Interviewer: The target is a bacterial DUF1579 domain-containing protein.

Target sequence: MKTFALLLLVLTTSTLAQHSSSAQLEEMKKLDFLIGEWKGEGWAEFIPGQRRTSSITENVQPKLGGMVLLIEGLGKAKVAGKEEEVAVHHALGIVSYDATAKQYRLKSYLADGRSTEAEAEFVEEGFQWRFQTPQGASIRYTVTLTEQGEWFEKGELSQDGKSWRQFHEMTLQKVK

Starting minibinder: VTETLYNDDDIITFYYEDDDGTVTLYYNKKTGIITYDYDGDEDDDDADDIIFLAAFKFFKYLFGF

The two are predicted to dock like this:
Amino acid sequence: MKTFALLLLVLTTSTLAQHSSSAQLEEMKKLDFLIGEWKGEGWAEFIPGQRRTSSITENVQPKLGGMVLLIEGLGKAKVAGKEEEVAVHHALGIVSYDATAKQYRLKSYLADGRSTEAEAEFVEEGFQWRFQTPQGASIRYTVTLTEQGEWFEKGELSQDGKSWRQFHEMTLQKVK
Amino acid sequence: VTETLYNDDDIITFYYEDDDGTVTLYYNKKTGIITYDYDGDEDDDDADDIIFLAAFKFFKYLFGF
């Protein structure tokens, strides 16, 4: 009497799809520290030696079940002769993870109708996104949490990708 | 308010004029340095605000943030 043991090879396309989707969610979860409402102050120095401060808010929400983060940034400054603060920065950004390229991406839309695309990655100093300007300069922003749980961010500019000048910095407290 | 951009081989120039004065900003394409020239009352408290607003608009044009 021969007993035949049937070995079932289970080919699961769900397993492959789960790994790709799981990889995207896993990498996006590494950005959970940014989720929330944030308020604070920063400075910008567009002309060397001429630094101006602004009040800043960032609102970070997970969307599409955590597959992306939606980030709304607003910077306001007081201007002499005006009763209300003036918006000096207003942007809406979407952060995602491209599992094929193994690359975070940030697509930003500005209030004046322009948009930018940036590649982003974790570096030793924190989470960094960067892009090239039409004039061939490089811009990078690096975000980290301080020991006090603050959103600390620097913006830096380079003409050659090697020497960097800081033109922006902000420190935000989580308020929700 | 008058805003004009000039884009030459080596220099991008941004001209900004309002009731309080005129700011001309220069971006050197080779060095990446922004410089400015202000034609107004330098002792006016509003001078720094005008220069900053003009510099901010120019920086947004140049670098897209």

Designer: All structures and binding outcomes here are computed predictions, not experimental measurements.

Interviewer: What does K60N do in the binder's helix?

Designer: Predicted affinity is about unchanged, so the starting design remains the current lead. Asparagine keeps the backbone hydrogen bond to target R114 and adds another. Losing lysine's salt bridge to target D112 may be offset by removing its positive charge from beside R114.

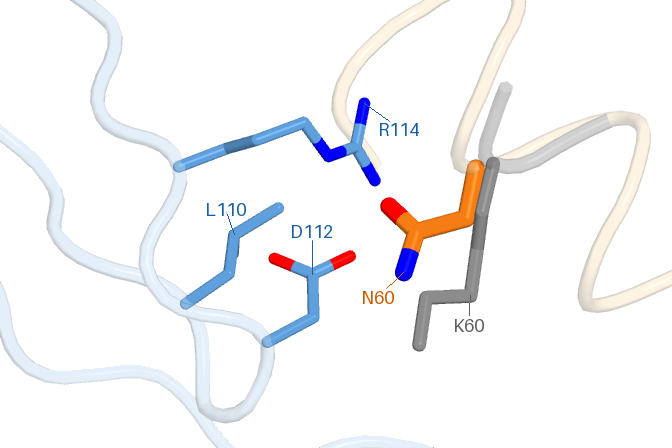
K60N near target D112 and R114, with the old side chain gray, the new one orange and target residues blue. Throughout, dashed lines are the polar contacts of just the one model drawn; the discussion ignores those that don't recur across predictions.

Interviewer: And F52V+A55L, also in the helix?

Designer: The predicted effect is negative. In the current lead, F52 rests against target F46 and R52, and A55 against target I47. The mutant cannot be placed reliably, so its contacts offer no explanation.

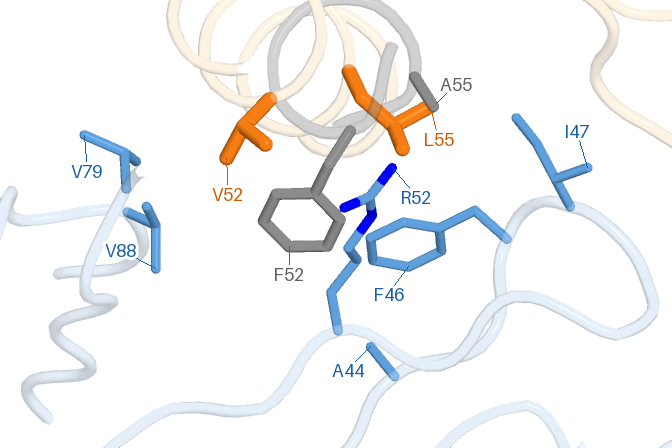
F52V+A55L with target F46, I47 and R52.

Interviewer: What about A55R alone?

Designer: Predicted affinity decreases sharply, again without a dependable pose. Alanine sits against target I47, so I infer that this spot has little room for a larger side chain.

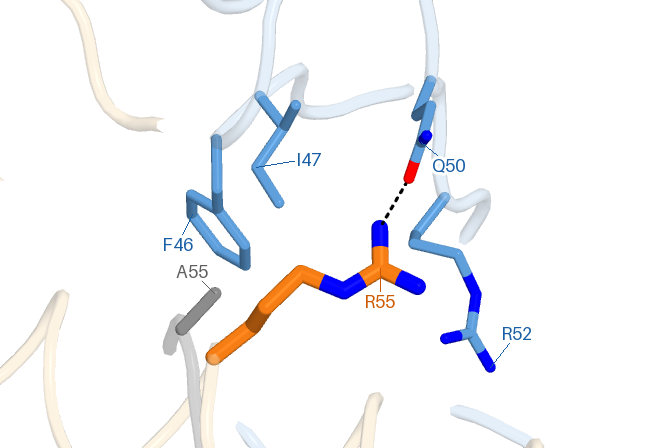
A55R beside target F46 and I47.

Interviewer: How does G64L fare, in the loop after the helix?

Designer: It is favored by the calculation and becomes the current lead. Glycine only grazes the target, whereas leucine lies against target R114, T116, F131 and P134. Covering this partly nonpolar patch probably outweighs the loss of binder K60's salt bridge.

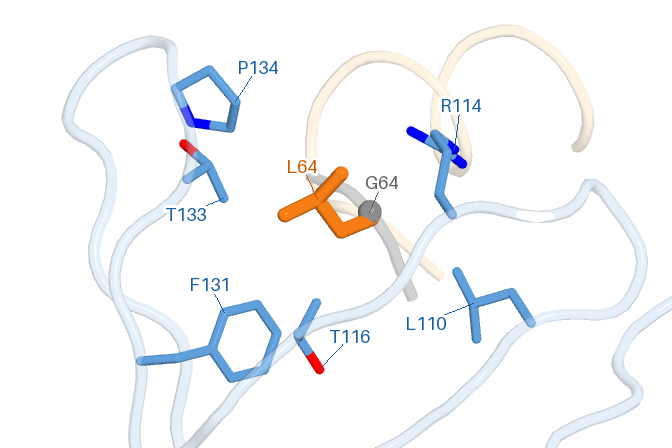
G64L with target R114, T116, F131 and P134.

Interviewer: What happens with F56Y+K60S in the helix?

Designer: Predicted affinity increases, and both mutations join G64L in the current lead. Tyrosine preserves the ring's packing against target F46 and V88. Serine keeps the backbone hydrogen bond to target R114 and adds another. Asparagine did that too without benefit, and neither mutation is isolated here, so the credit stays shared.

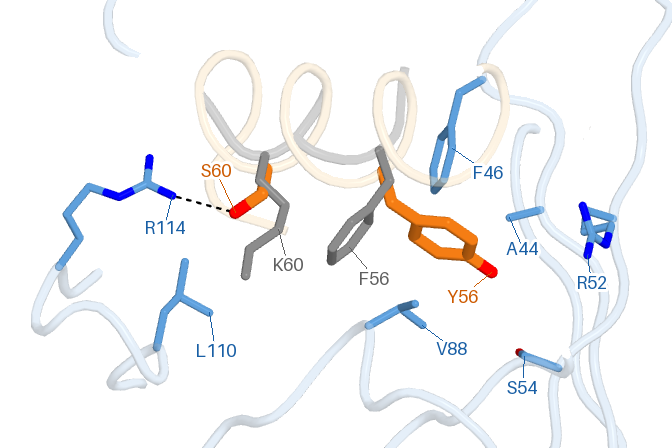
F56Y+K60S with target F46, V88 and R114.

Interviewer: And I34A in the fourth strand with L62Y in the helix?

Designer: The pair is strongly disfavored by the calculation. Binder position 34 skims the target either way, but tyrosine loses leucine's packing against target Q135. Binder F59 also loses contact with target F167. Shrinking I34 might loosen the binder's own fold, though the causes cannot be separated.

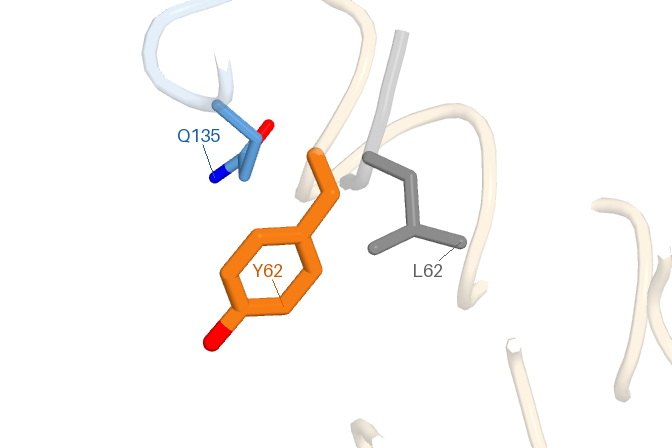
L62Y beside target Q135.

Interviewer: Does the loop mutation D39E matter?

Designer: The predicted effect is neutral, and D39 stays. Both residues are acidic, and neither makes lasting contact with the target.

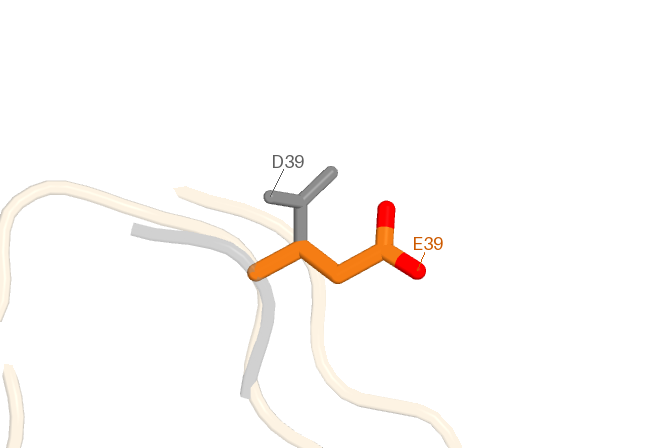
D39E, with no target residue close enough to draw.

Interviewer: What about S60G+F65Q, in the helix and at the binder's tip?

Designer: Predicted affinity holds about level, so neither is kept. Glycine gives up the hydrogen bonds to target R114. Glutamine leaves F65's aromatic partners, target F46, Y141 and F167, and pairs its backbone with that of target S115. This rearrangement may compensate for the losses.

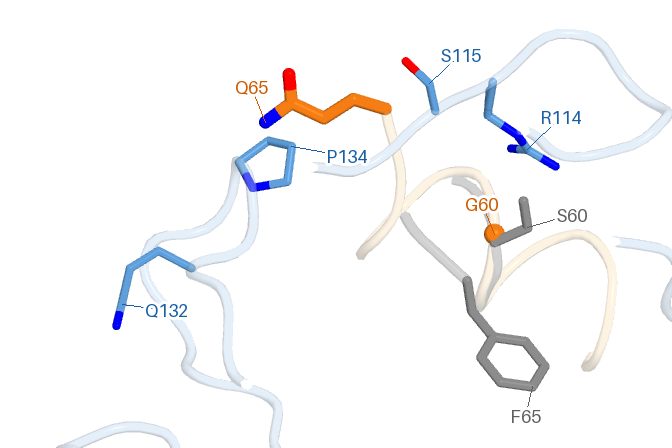
S60G+F65Q near target R114 and S115, with the old binder laid onto the new pose.

Interviewer: How does the helix take F52Y+A55K?

Designer: The predicted effect is strongly negative, and no trustworthy pose emerges. In the current lead, F52 meets target R52, while A55 nestles against target F46 and I47. Crowding at 55 would fit the earlier leucine and arginine results, but tyrosine may contribute.

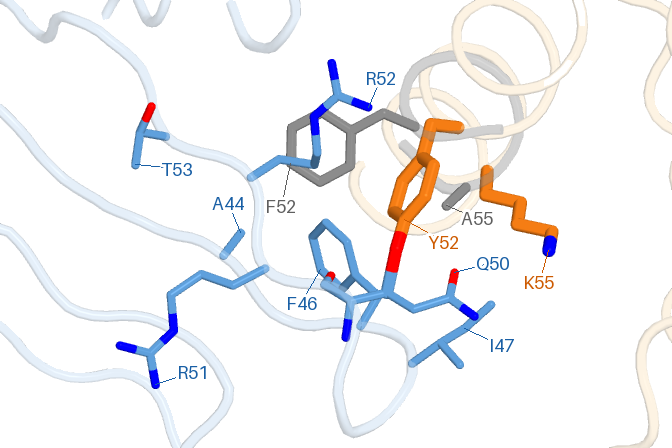
F52Y+A55K with target F46, I47 and R52.

Interviewer: And I34T+D49L, in the fourth strand and helix?

Designer: Predicted affinity decreases. Threonine, like isoleucine, hardly reaches the target. Leucine at 49 still touches target V79, but loses aspartate's salt bridge to target R52 and hydrogen bond to the target A80 backbone. Those polar losses are a plausible cause.

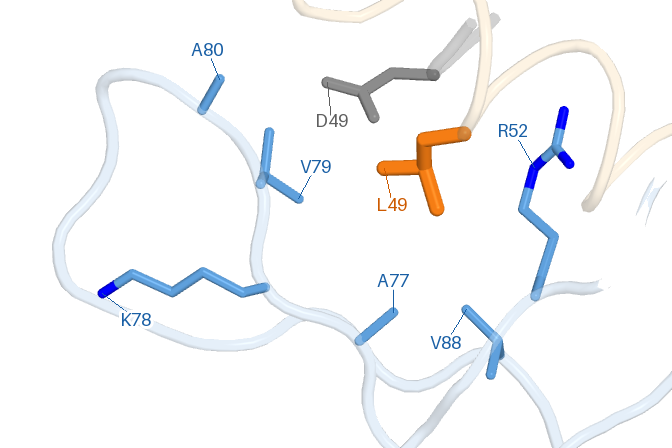
D49L with target R52, V79 and A80.

Interviewer: What does the helix pair F52N+L53K do?

Designer: It is disfavored by the calculation. Asparagine still contacts target R52, but lysine abandons leucine's nonpolar contact with target V79. Binder D49 also loses its salt bridge, so the damage may extend beyond the mutated positions.

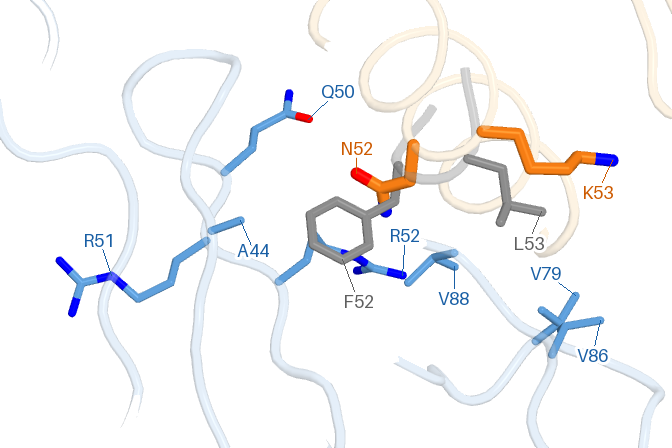
F52N+L53K with target R52 and V79.

Interviewer: And F52K by itself?

Designer: Predicted affinity decreases steeply. Lysine lies against target R52 as phenylalanine does, yet binder D49's salt bridge to that arginine disappears. An aromatic face can sit comfortably against arginine, while another positive charge probably disturbs it.

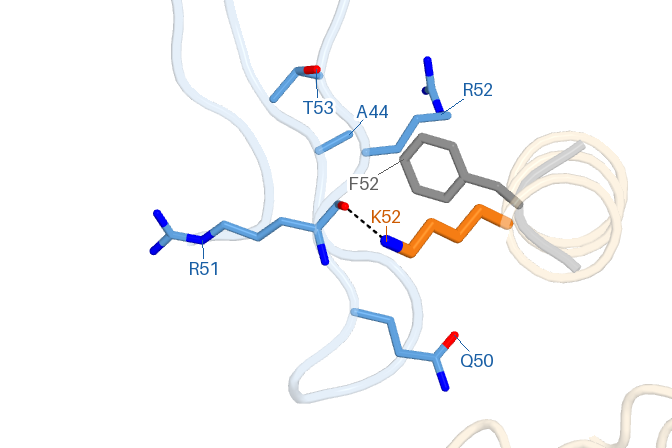
F52K beside target Q50 and R52.

Interviewer: How about D49V+L53F, a helical turn apart?

Designer: The predicted effect is negative. Valine retains contact with target V79 but loses the polar links to target R52 and A80. Phenylalanine at 53 meets target V86 instead of V79. As with D49L, nonpolar packing seems a poor substitute for aspartate, although neither mutant isolates it.

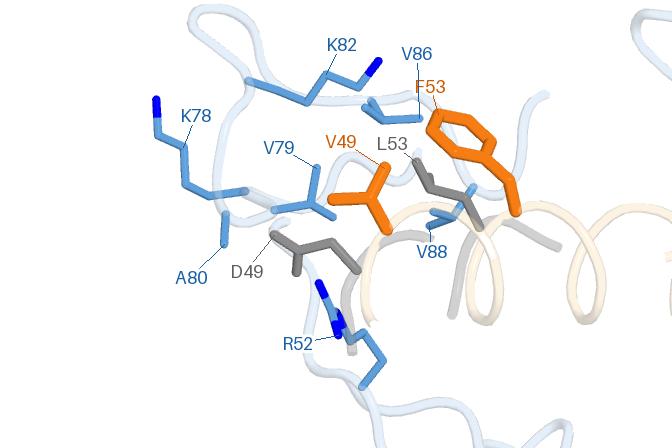
D49V+L53F with target R52, V79, A80 and V86.

Interviewer: What of L25Y in the third strand with L62T in the helix?

Designer: The pair is heavily disfavored by the calculation, and its placement is uncertain. In the current lead, L25 brushes target I47 and L62 rests on target Q135. Both mutants replacing L62 fare badly, which suggests leucine matters, but each carries another mutation.

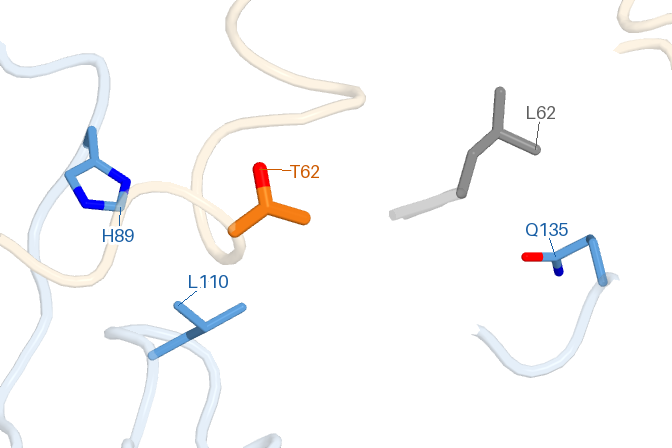
L62T near target Q135, with the mutant laid onto the earlier design's pose.

Interviewer: And D45E+F65Y, in the helix and at the tip?

Designer: Predicted affinity increases, and both enter the current lead. Position 45 stays clear of the target. Tyrosine keeps target F46 and F167, trades target Y141 for H89, and adds a backbone hydrogen bond to H89. Binder F52 also gains packing against target F46 and V88. These contacts may explain the gain, but glutamate's greater helix preference could help too.

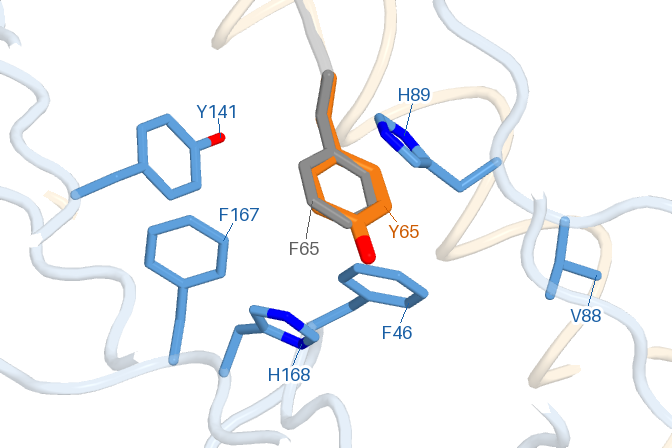
F65Y with target F46, H89, Y141 and F167.

Interviewer: What happens with F52V+F63A in the helix?

Designer: There is a large negative predicted effect. Valine keeps target R52 but loses target F46 and V88. Alanine gives up phenylalanine's packing against target A137, I139 and L157. Removing both rings probably leaves two nonpolar patches poorly covered.

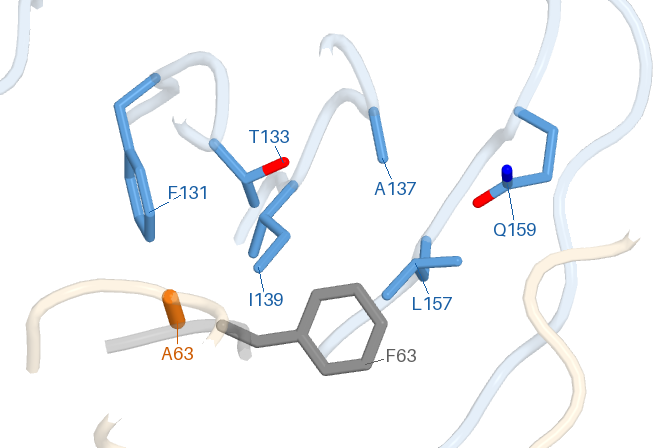
F63A with target A137, I139 and L157.

Interviewer: And I33L+Y36P in the fourth strand?

Designer: Predicted affinity hardly moves, and the current lead stands. Leucine keeps contact with target P48 and adds target R165. Proline still touches target I47 but loses tyrosine's packing and hydrogen bond with target Q50. Either Q50 contributes little or the changes cancel.

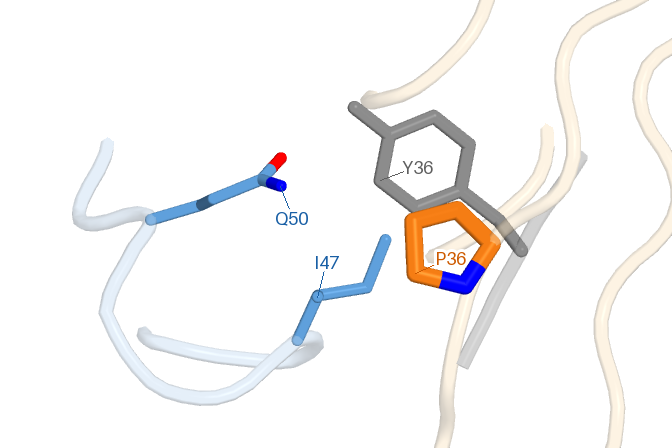
Y36P with target I47 and Q50.

Interviewer: What about the loop pair K30E+T31S?

Designer: The predicted effect is neutral, so neither is retained. Both positions only skirt target Q159, before and after, which may explain why even a charge reversal is tolerated.

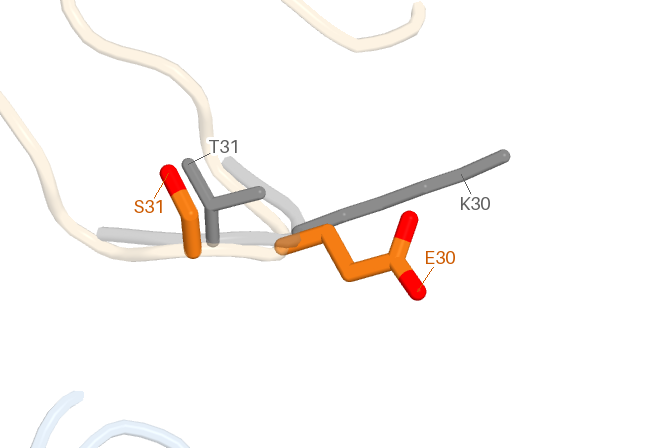
K30E+T31S, with no target residue close enough to draw.

Interviewer: Which design comes out best overall?

Designer: The one carrying D45E+F56Y+K60S+G64L+F65Y. Its predicted affinity is far higher than the starting design's, and its interface is modelled with confidence.

Final sequence: VTETLYNDDDIITFYYEDDDGTVTLYYNKKTGIITYDYDGDEDDEDADDIIFLAAYKFFSYLFLY

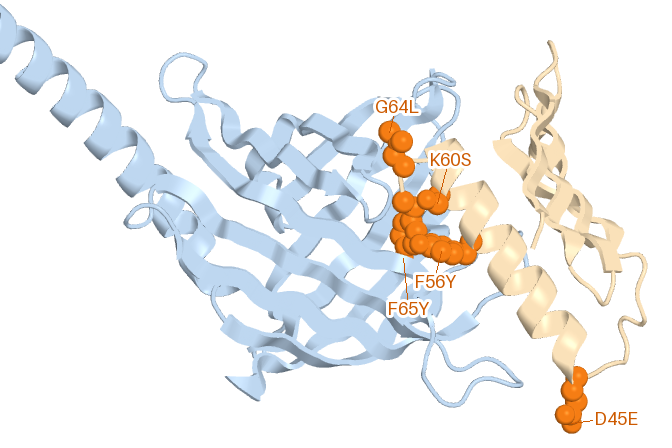
The final complex, target pale blue and binder pale orange, with side chains that differ from the start as orange spheres.

Interviewer: What does this target want from a binder?

Designer: The predictions favor a largely nonpolar helix face and tail. Binder F52, Y56, F59 and Y65 gather around target F46, while binder F63 covers target A137, I139 and L157. Leucine suits binder position 64, against target T116 and F131, and appears worth keeping at 53 and 62, beside target V79 and Q135 respectively.

They also favor a small alanine at binder position 55, against target F46 and I47, and aspartate at 49, pairing with target R52. Binder position 60, beside target R114, accepts a small polar residue, and the loop positions 30, 31 and 39 tolerate the changes tried.

The calculation argues most clearly against positive charge at binder positions 52 and 55. With less certainty, since the mutations come in pairs, it disfavors other bulk at 55, nonpolar replacements for D49 and removing the rings at 52 and 63.